Scientist: How does an antibody grip a surface where acidic side chains and exposed loop backbone lie among hydrophobic helix residues? That is the problem posed by this putative transcriptional regulator from Lactococcus.

The target is: MEQESKFYLRLKSLSSDLGKSINQVEKELGYSRNALHNYNENHMPSALRLIELSDYFEVSPNYLIGKSDVLNSNKLCLNDMFDNLSLNEKMELFSICTRWVISKGEA

The starting Fv is: VH: QVQLVQSGAEVKKPGASVKVSCKASGYNFFYRHIHWVRQAPGQGLEWMGRISAYFGFTKYAPRLQDRVTMTRDTSTSTVYMELSSLRSEDTAVYYCARLTIMEAYLDDVWGQGTTVTVSS VL: DVVMTQSPLSLPVTLGQPASISCKSSQSLVNYNGDNVLNWFQQRPGQSPRRLIYKASTLDSGVPDRFSGSGSGTDFTLKISRVEAEDVGVYYCMQRWFSPVTFGQGTRLEIK

Predicted structure:
Amino acid sequence: MEQESKFYLRLKSLSSDLGKSINQVEKELGYSRNALHNYNENHMPSALRLIELSDYFEVSPNYLIGKSDVLNSNKLCLNDMFDNLSLNEKMELFSICTRWVISKGEA
Amino acid sequence: QVQLVQSGAEVKKPGASVKVSCKASGYNFFYRHIHWVRQAPGQGLEWMGRISAYFGFTKYAPRLQDRVTMTRDTSTSTVYMELSSLRSEDTAVYYCARLTIMEAYLDDVWGQGTTVTVSS
Amino acid sequence: DVVMTQSPLSLPVTLGQPASISCKSSQSLVNYNGDNVLNWFQQRPGQSPRRLIYKASTLDSGVPDRFSGSGSGTDFTLKISRVEAEDVGVYYCMQRWFSPVTFGQGTRLEIK
């Protein structure tokens, strides 16, 4: 049912944000022509390629493969940070905050 | 907030090496590049190279590539720049900086600078 | 390497008067989106550089609006509409579009 992989959509978005075409990114990384276009159909990159792309775009590998929705930012807003956490991360944060509140609330 | 804090001033003799540290805090160190830029007294800025903080990939300015080595310690969020075979013209203030390619998303951040003096 | 050439290299200015600094790049700095990816930095005496402008004309946060940037392709200008005492320092244009990163020679702005 997916038209394009999340990985490929994020490659396109990041390339656009840099003002670069996918072909230019391929050239600058020393990849063959259309190497990145092959990910348009739910294909995942090798570990090495994921690392090289993560380094190139300065984003986490988890963002690229869709395991995180957090794009790195200087300006942090707690609501935005929370909204961008995975379910597991939200549950873990809730647990941490609850323990902290219990330890402080006896006053 | 985001800070880059560098090691203290150094005085070296010609032919020695110097290693300057740059400790990052207040942001996700791992997926960023740290650049090194130096400035000789009364002179402009010269880019020396950069290192990816997590992966350790480096790129050096061609003029310096034979003498510069950049490393990092991910456990302490610290990058290092080492310049070998020092000459008097290497006397400069050395800056580390986060110079992002995602300009609209991130501010550039500079360390306070480290003065390196090379004299006989 | 992309050569960045600034003029003038020394700019004495009377307080309250405008200042203008030119930067020329040896290659076009237009990206695929049509943006001009030229940066301006300020270095006050004894301080680290600070980014003022990115994409040729966009002010960084906290930068006073008396600063402005313009230009396209290879020719760029930084303007200060009314110079204040705190504006003393050296101004650099910089490009990070091509590798390696390169800076202009710097323009020293002084109050006469």

Colleague: All structures and outcomes here are computed predictions, not measurements. Numbering is sequential along each chain. HC and LC mark the antibody's heavy and light chains, and unprefixed residues are the target's. Each design is compared with the template, the best so far.

Scientist: HC F57, in CDR-H2, rests against target I51 and D55. What is the expected outcome of HC F57N?

Colleague: Probably diminished binding. The new contacts are uncertain, but small, polar asparagine likely covers that helix poorly.

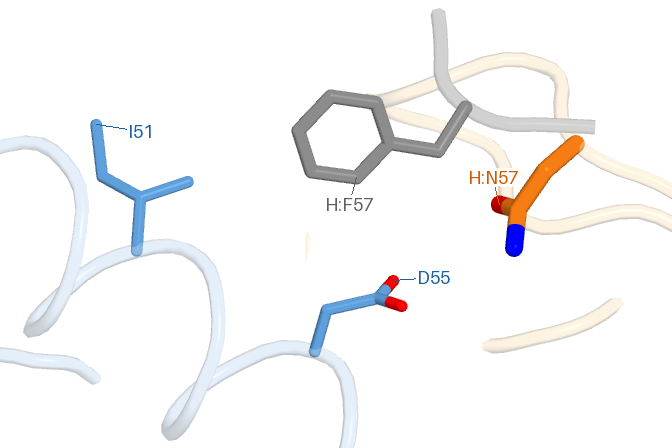
HC F57N beside target I51 and D55, with the old side chain gray, the new one orange and the target's residues blue. Dashes in these pictures mark polar contacts in a single prediction; the text goes by what most predictions agree on, which may be fewer bonds.

Scientist: LC N33, in CDR-L1, hydrogen-bonds to the S16 backbone and touches G19. Does LC N33S leave binding unchanged?

Colleague: No, predicted binding goes down. No reliable placement emerges, though serine may be too short for that bond.

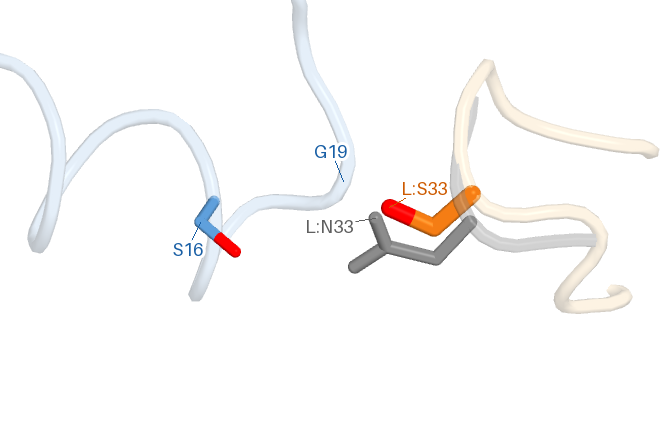
LC N33S, laid onto the template's pose, near target S16 and G19.

Scientist: LC Y32 lies along G19, K20 and S21, with a backbone-to-backbone hydrogen bond to G19. How does LC Y32Q affect affinity?

Colleague: No discernible effect is predicted, so tyrosine stays. Glutamine keeps the backbone bond and the K20 contact, suggesting the ring is dispensable.

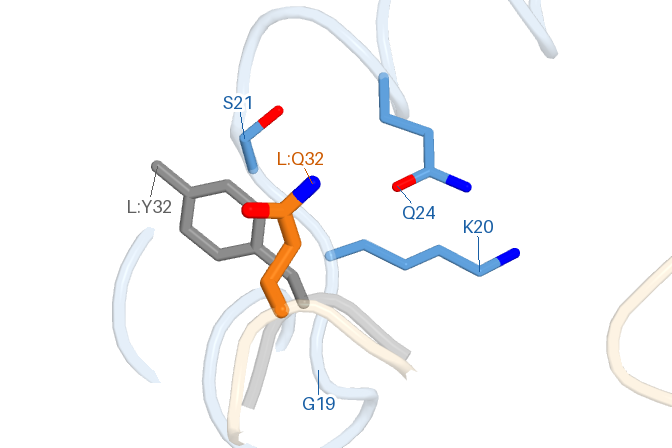
LC Y32Q with target G19, K20 and S21.

Scientist: HC Y31 covers V59, S60 and P61, while LC W97 meets G19, K20 and Q24. True or false: HC Y31E/LC W97E binds less well than the template.

Colleague: True, as modelled, and its arrangement is unclear. Trading aromatic rings for charges may cost packing, but neither substitution can be blamed alone.

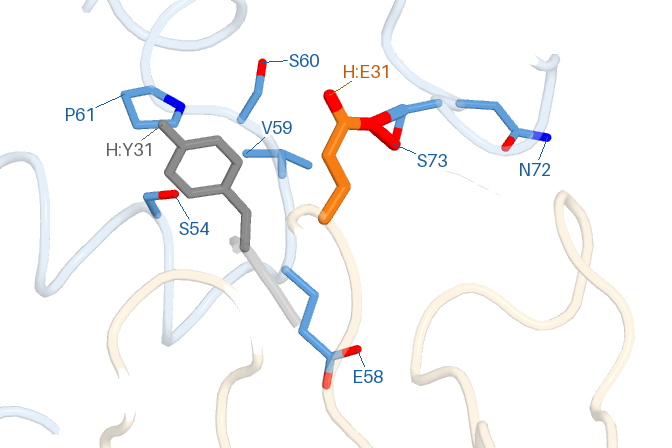
HC Y31E with target V59, S60 and P61.

Scientist: LC N31 touches G19, beside LC Y32 on the same target loop. Is LC N31K/Y32V a weaker or stronger partner?

Colleague: Far weaker, the prediction suggests. The contacts are unresolved, but a long lysine and a branched valine might disturb the close approach to G19.

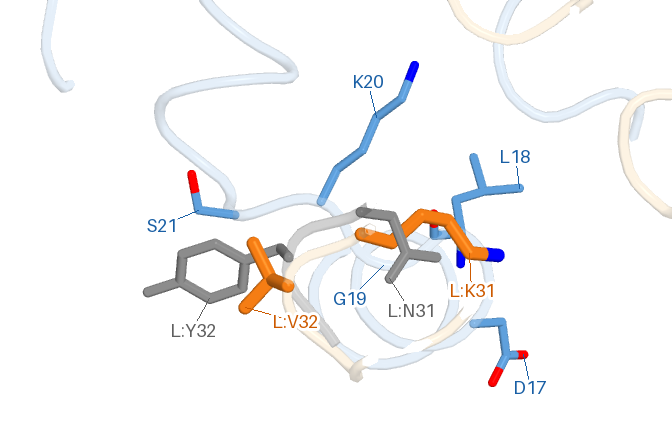
LC N31K/Y32V with target G19, K20 and S21.

Scientist: HC H33 hydrogen-bonds to D55 and E58, and HC L106 touches N74. What should we expect from HC H33A/L106S?

Colleague: Reduced binding is expected, with no dependable geometry. Alanine cannot replace histidine's side-chain bonds, though losing leucine may also matter.

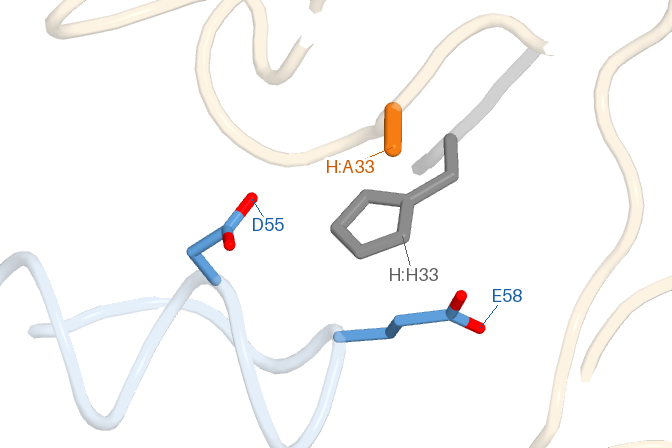
HC H33A with target D55 and E58.

Scientist: Returning to the pair against the G19 loop, does LC N31R/Y32H leave binding unchanged?

Colleague: No, computed binding falls. The fit is uncertain. A long cation may suit LC 31 poorly, but its effect isn't isolated.

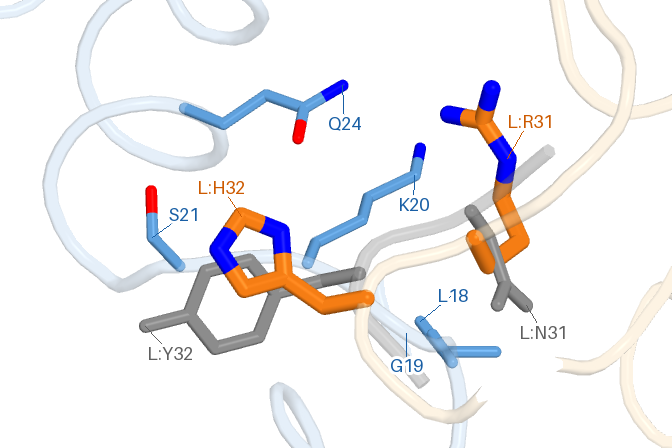
LC N31R/Y32H with target G19, K20 and S21.

Scientist: LC W97, in CDR-L3, contacts G19, K20 and Q24. Evaluate the effect of LC W97F.

Colleague: Predicted affinity increases, and this becomes the template. Phenylalanine sits against K20, and its backbone hydrogen-bonds to that residue. The smaller ring may allow a closer approach.

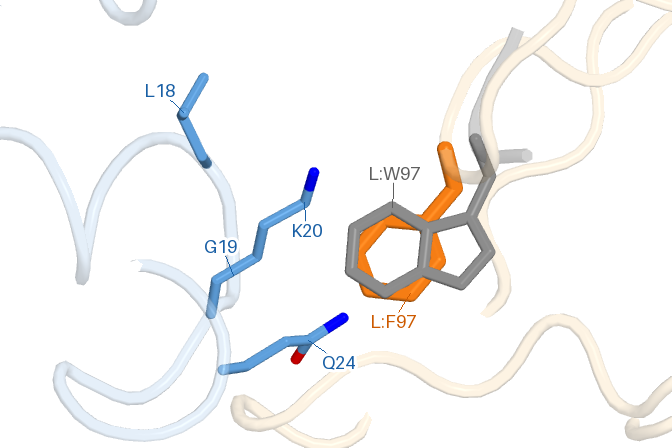
LC W97F with target G19, K20 and Q24.

Scientist: HC N28 has no lasting contact, while HC I101 nestles against target L18, F57 and E58. True or false: HC N28I/I101V weakens binding.

Colleague: False; it is predicted to bind about as well, and the template stands. The pose shifts, HC I28 stays unengaged, and valine keeps only L18. The contacts don't explain why that loss is tolerated.

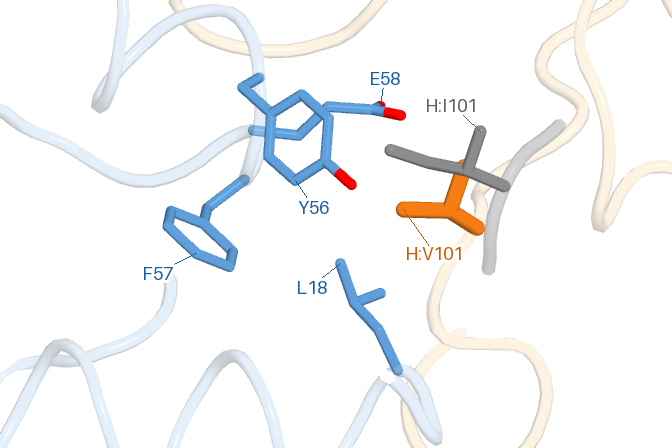
HC I101V with target L18, F57 and E58.

Scientist: HC H33, in CDR-H1, bonds to E58 and to both the side chain and backbone of D55. Is HC H33Q weaker or stronger?

Colleague: Weaker, by prediction. Glutamine still touches E58 but retains only the bond to the D55 backbone. LC F97 gains G19 and Q24 contacts, apparently too little to replace histidine's network.

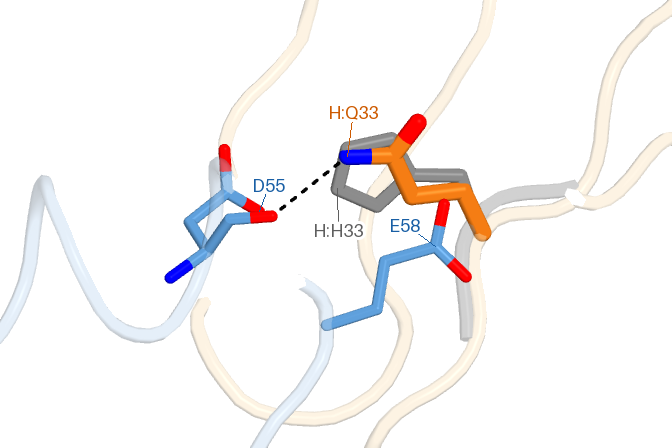
HC H33Q near target D55 and E58, with the old binder laid onto the new pose.

Scientist: HC Y27 only grazes N74, and HC N28 has no regular partner. What is the expected outcome of HC Y27A/N28D?

Colleague: Probably improved binding, so both carry forward. The pose shifts, aspartate hydrogen-bonds to N72, and HC Y31 also reaches N72. Alanine still grazes N74. Less bulk, the new bond or both may help CDR-H1 settle.

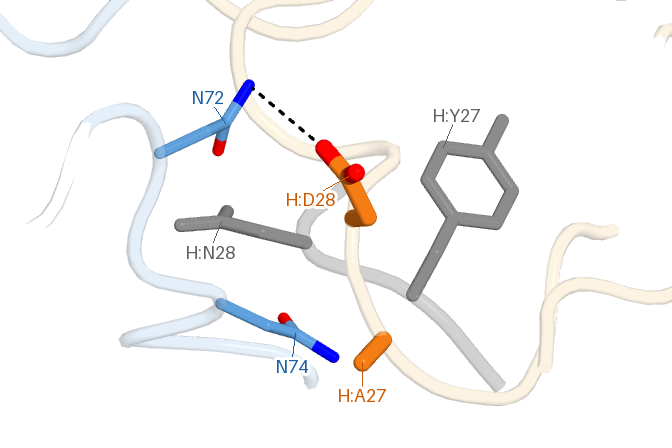
HC Y27A/N28D near target N72 and N74, with the old binder laid onto the new pose.

Scientist: HC F29 brushes N74, and HC F55 covers I51, S54 and D55. Does HC F29Y/F55L leave binding unchanged?

Colleague: No, modelled binding drops. Both keep their partners, so the contacts offer no explanation. Perhaps a flat ring covers the helix better than leucine.

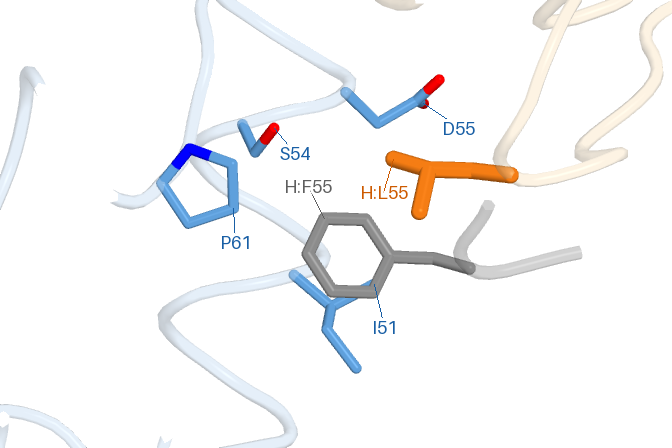
HC F55L with target I51, S54 and D55.

Scientist: HC Y31 now spans V59, S60, P61 and N72, and LC N31 adjoins G19. What does HC Y31I/LC N31Y do to affinity?

Colleague: Predicted affinity decreases sharply, leaving no trustworthy placement. Isoleucine may lose broad coverage, tyrosine may crowd the glycine, or both.

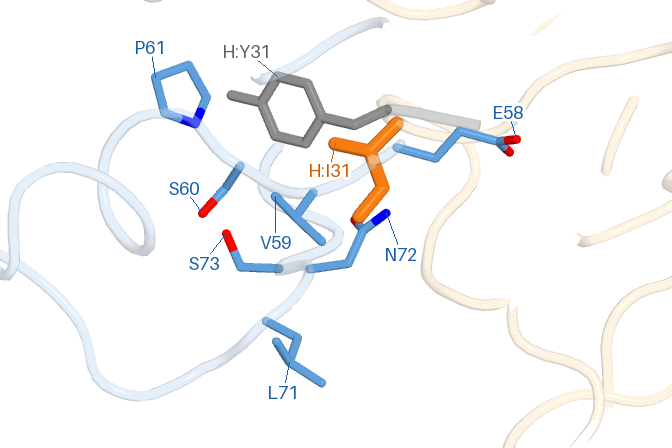
HC Y31I, laid onto the template's pose, near target V59, S60, P61 and N72.

Scientist: HC F55 lies on the I51 helix, and HC Y105 hydrogen-bonds to D17. True or false: HC F55N/Y105H binds less well.

Colleague: True, far less well in the prediction. Both replacements merely skim the target, and HC F57 loses I51, although HC Y54 gains P61. Two parts of the interface seem to loosen together.

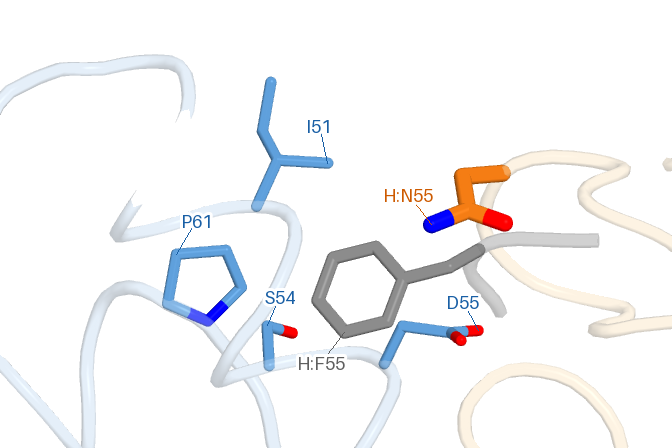
HC F55N with target I51, S54, D55 and P61.

Scientist: In CDR-H3, HC M102 contacts L14, D17 and L18, while HC L106 now lacks a stable partner. Is HC M102R/L106P weaker or stronger?

Colleague: Stronger, as computed, and both join the template. Arginine lies against D17 and hydrogen-bonds to the target's F57 backbone, while proline stays unengaged. E58 gains a salt bridge from HC R32, replacing a backbone bond, and a hydrogen bond from HC H33. HC D28 loses its N72 bond. Arginine plausibly suits these acidic surroundings and proline may stiffen the loop, but their shares are unknown.

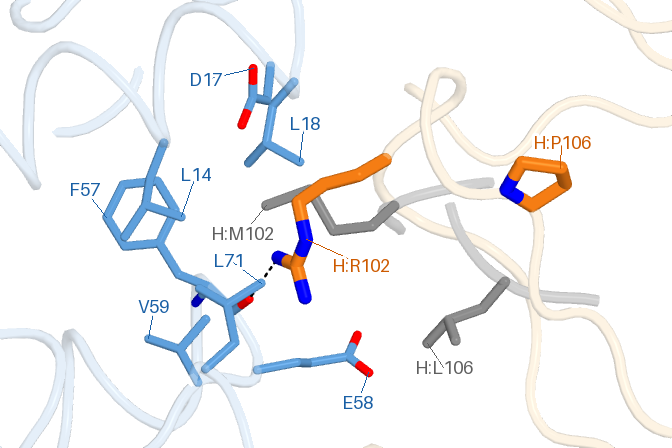
HC M102R/L106P with target L14, D17, L18, F57 and E58.

Scientist: HC A27 hardly reaches N74, and LC Y32 follows G19 through S21. What do you expect from HC A27Y/LC Y32I?

Colleague: Diminished binding is predicted. Isoleucine preserves the loop contacts, and HC Y27 finds no steady partner. HC D28 gains a bond to N74 and HC R50 a salt bridge to D55, but HC Y31 loses its N72 bond and HC R32 its packing against E58 and N72. The restored bulk may unsettle CDR-H1, though isoleucine could contribute.

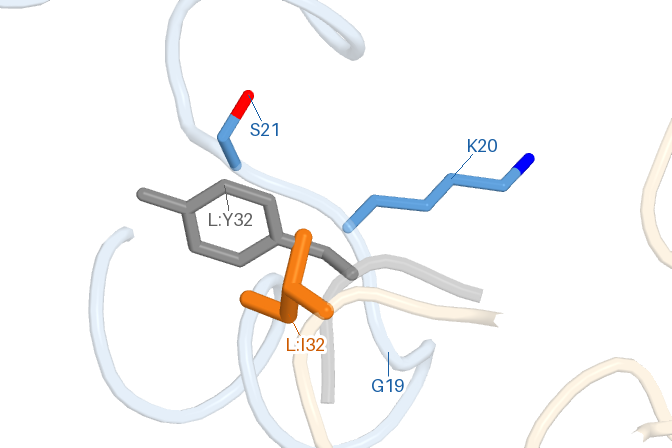
LC Y32I with target G19, K20 and S21.

Scientist: HC F29 now brushes N72, and LC Y32 still lines the G19 loop. Does HC F29Y/LC Y32D leave binding unchanged?

Colleague: Yes, predicted binding is about the same, so the template stays. Aspartate keeps the G19 bond, touches G19 and K20, and bonds to the S21 backbone. HC Y29 is unengaged, and HC Y31 and HC R32 lose N72. Gains and losses may cancel.

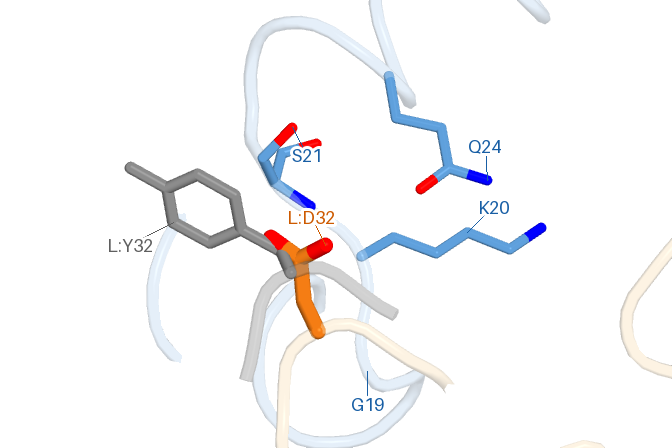
LC Y32D with target G19, K20 and S21.

Scientist: Which design is best overall?

Colleague: The one carrying HC Y27A/N28D/M102R/L106P and LC W97F, predicted to bind far better than the start, with a confidently modelled interface: VH: QVQLVQSGAEVKKPGASVKVSCKASGADFFYRHIHWVRQAPGQGLEWMGRISAYFGFTKYAPRLQDRVTMTRDTSTSTVYMELSSLRSEDTAVYYCARLTIREAYPDDVWGQGTTVTVSS VL: DVVMTQSPLSLPVTLGQPASISCKSSQSLVNYNGDNVLNWFQQRPGQSPRRLIYKASTLDSGVPDRFSGSGSGTDFTLKISRVEAEDVGVYYCMQRFFSPVTFGQGTRLEIK

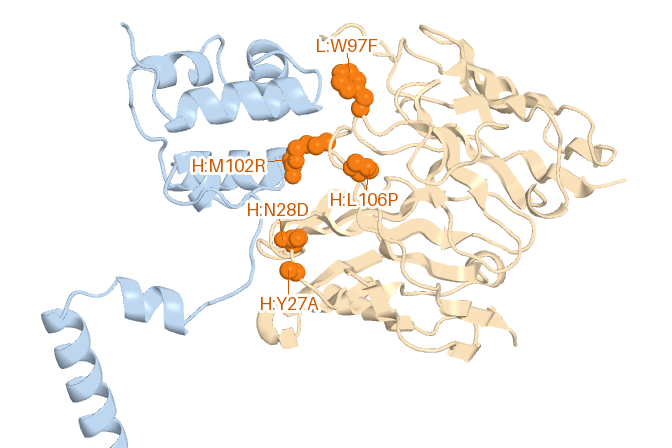
The final complex, with the target pale blue, the binder pale orange and side chains that differ from the start as orange spheres.

Scientist: So what does this target want from a binder?

Colleague: The predictions favor aromatic cover from HC F55 and HC F57 over the I51 helix, and from HC Y31 across V59 to P61. They favor histidine at HC 33 to bond with D55 and E58, while HC R32 and LC R96 form salt bridges to E58. The G19 loop suits asparagines at LC 31 and LC 33 and phenylalanine at LC 97, whereas LC 32 bonds through its backbone and tolerates some variety. HC A27/D28 and HC R102/P106 are supported only as pairs.

They disfavor replacing HC H33, shortening LC N33 or putting a small polar residue at HC 57. On evidence from combined substitutions alone, they also argue against removing the rings at HC 31 and HC 55 or adding bulk at LC 31.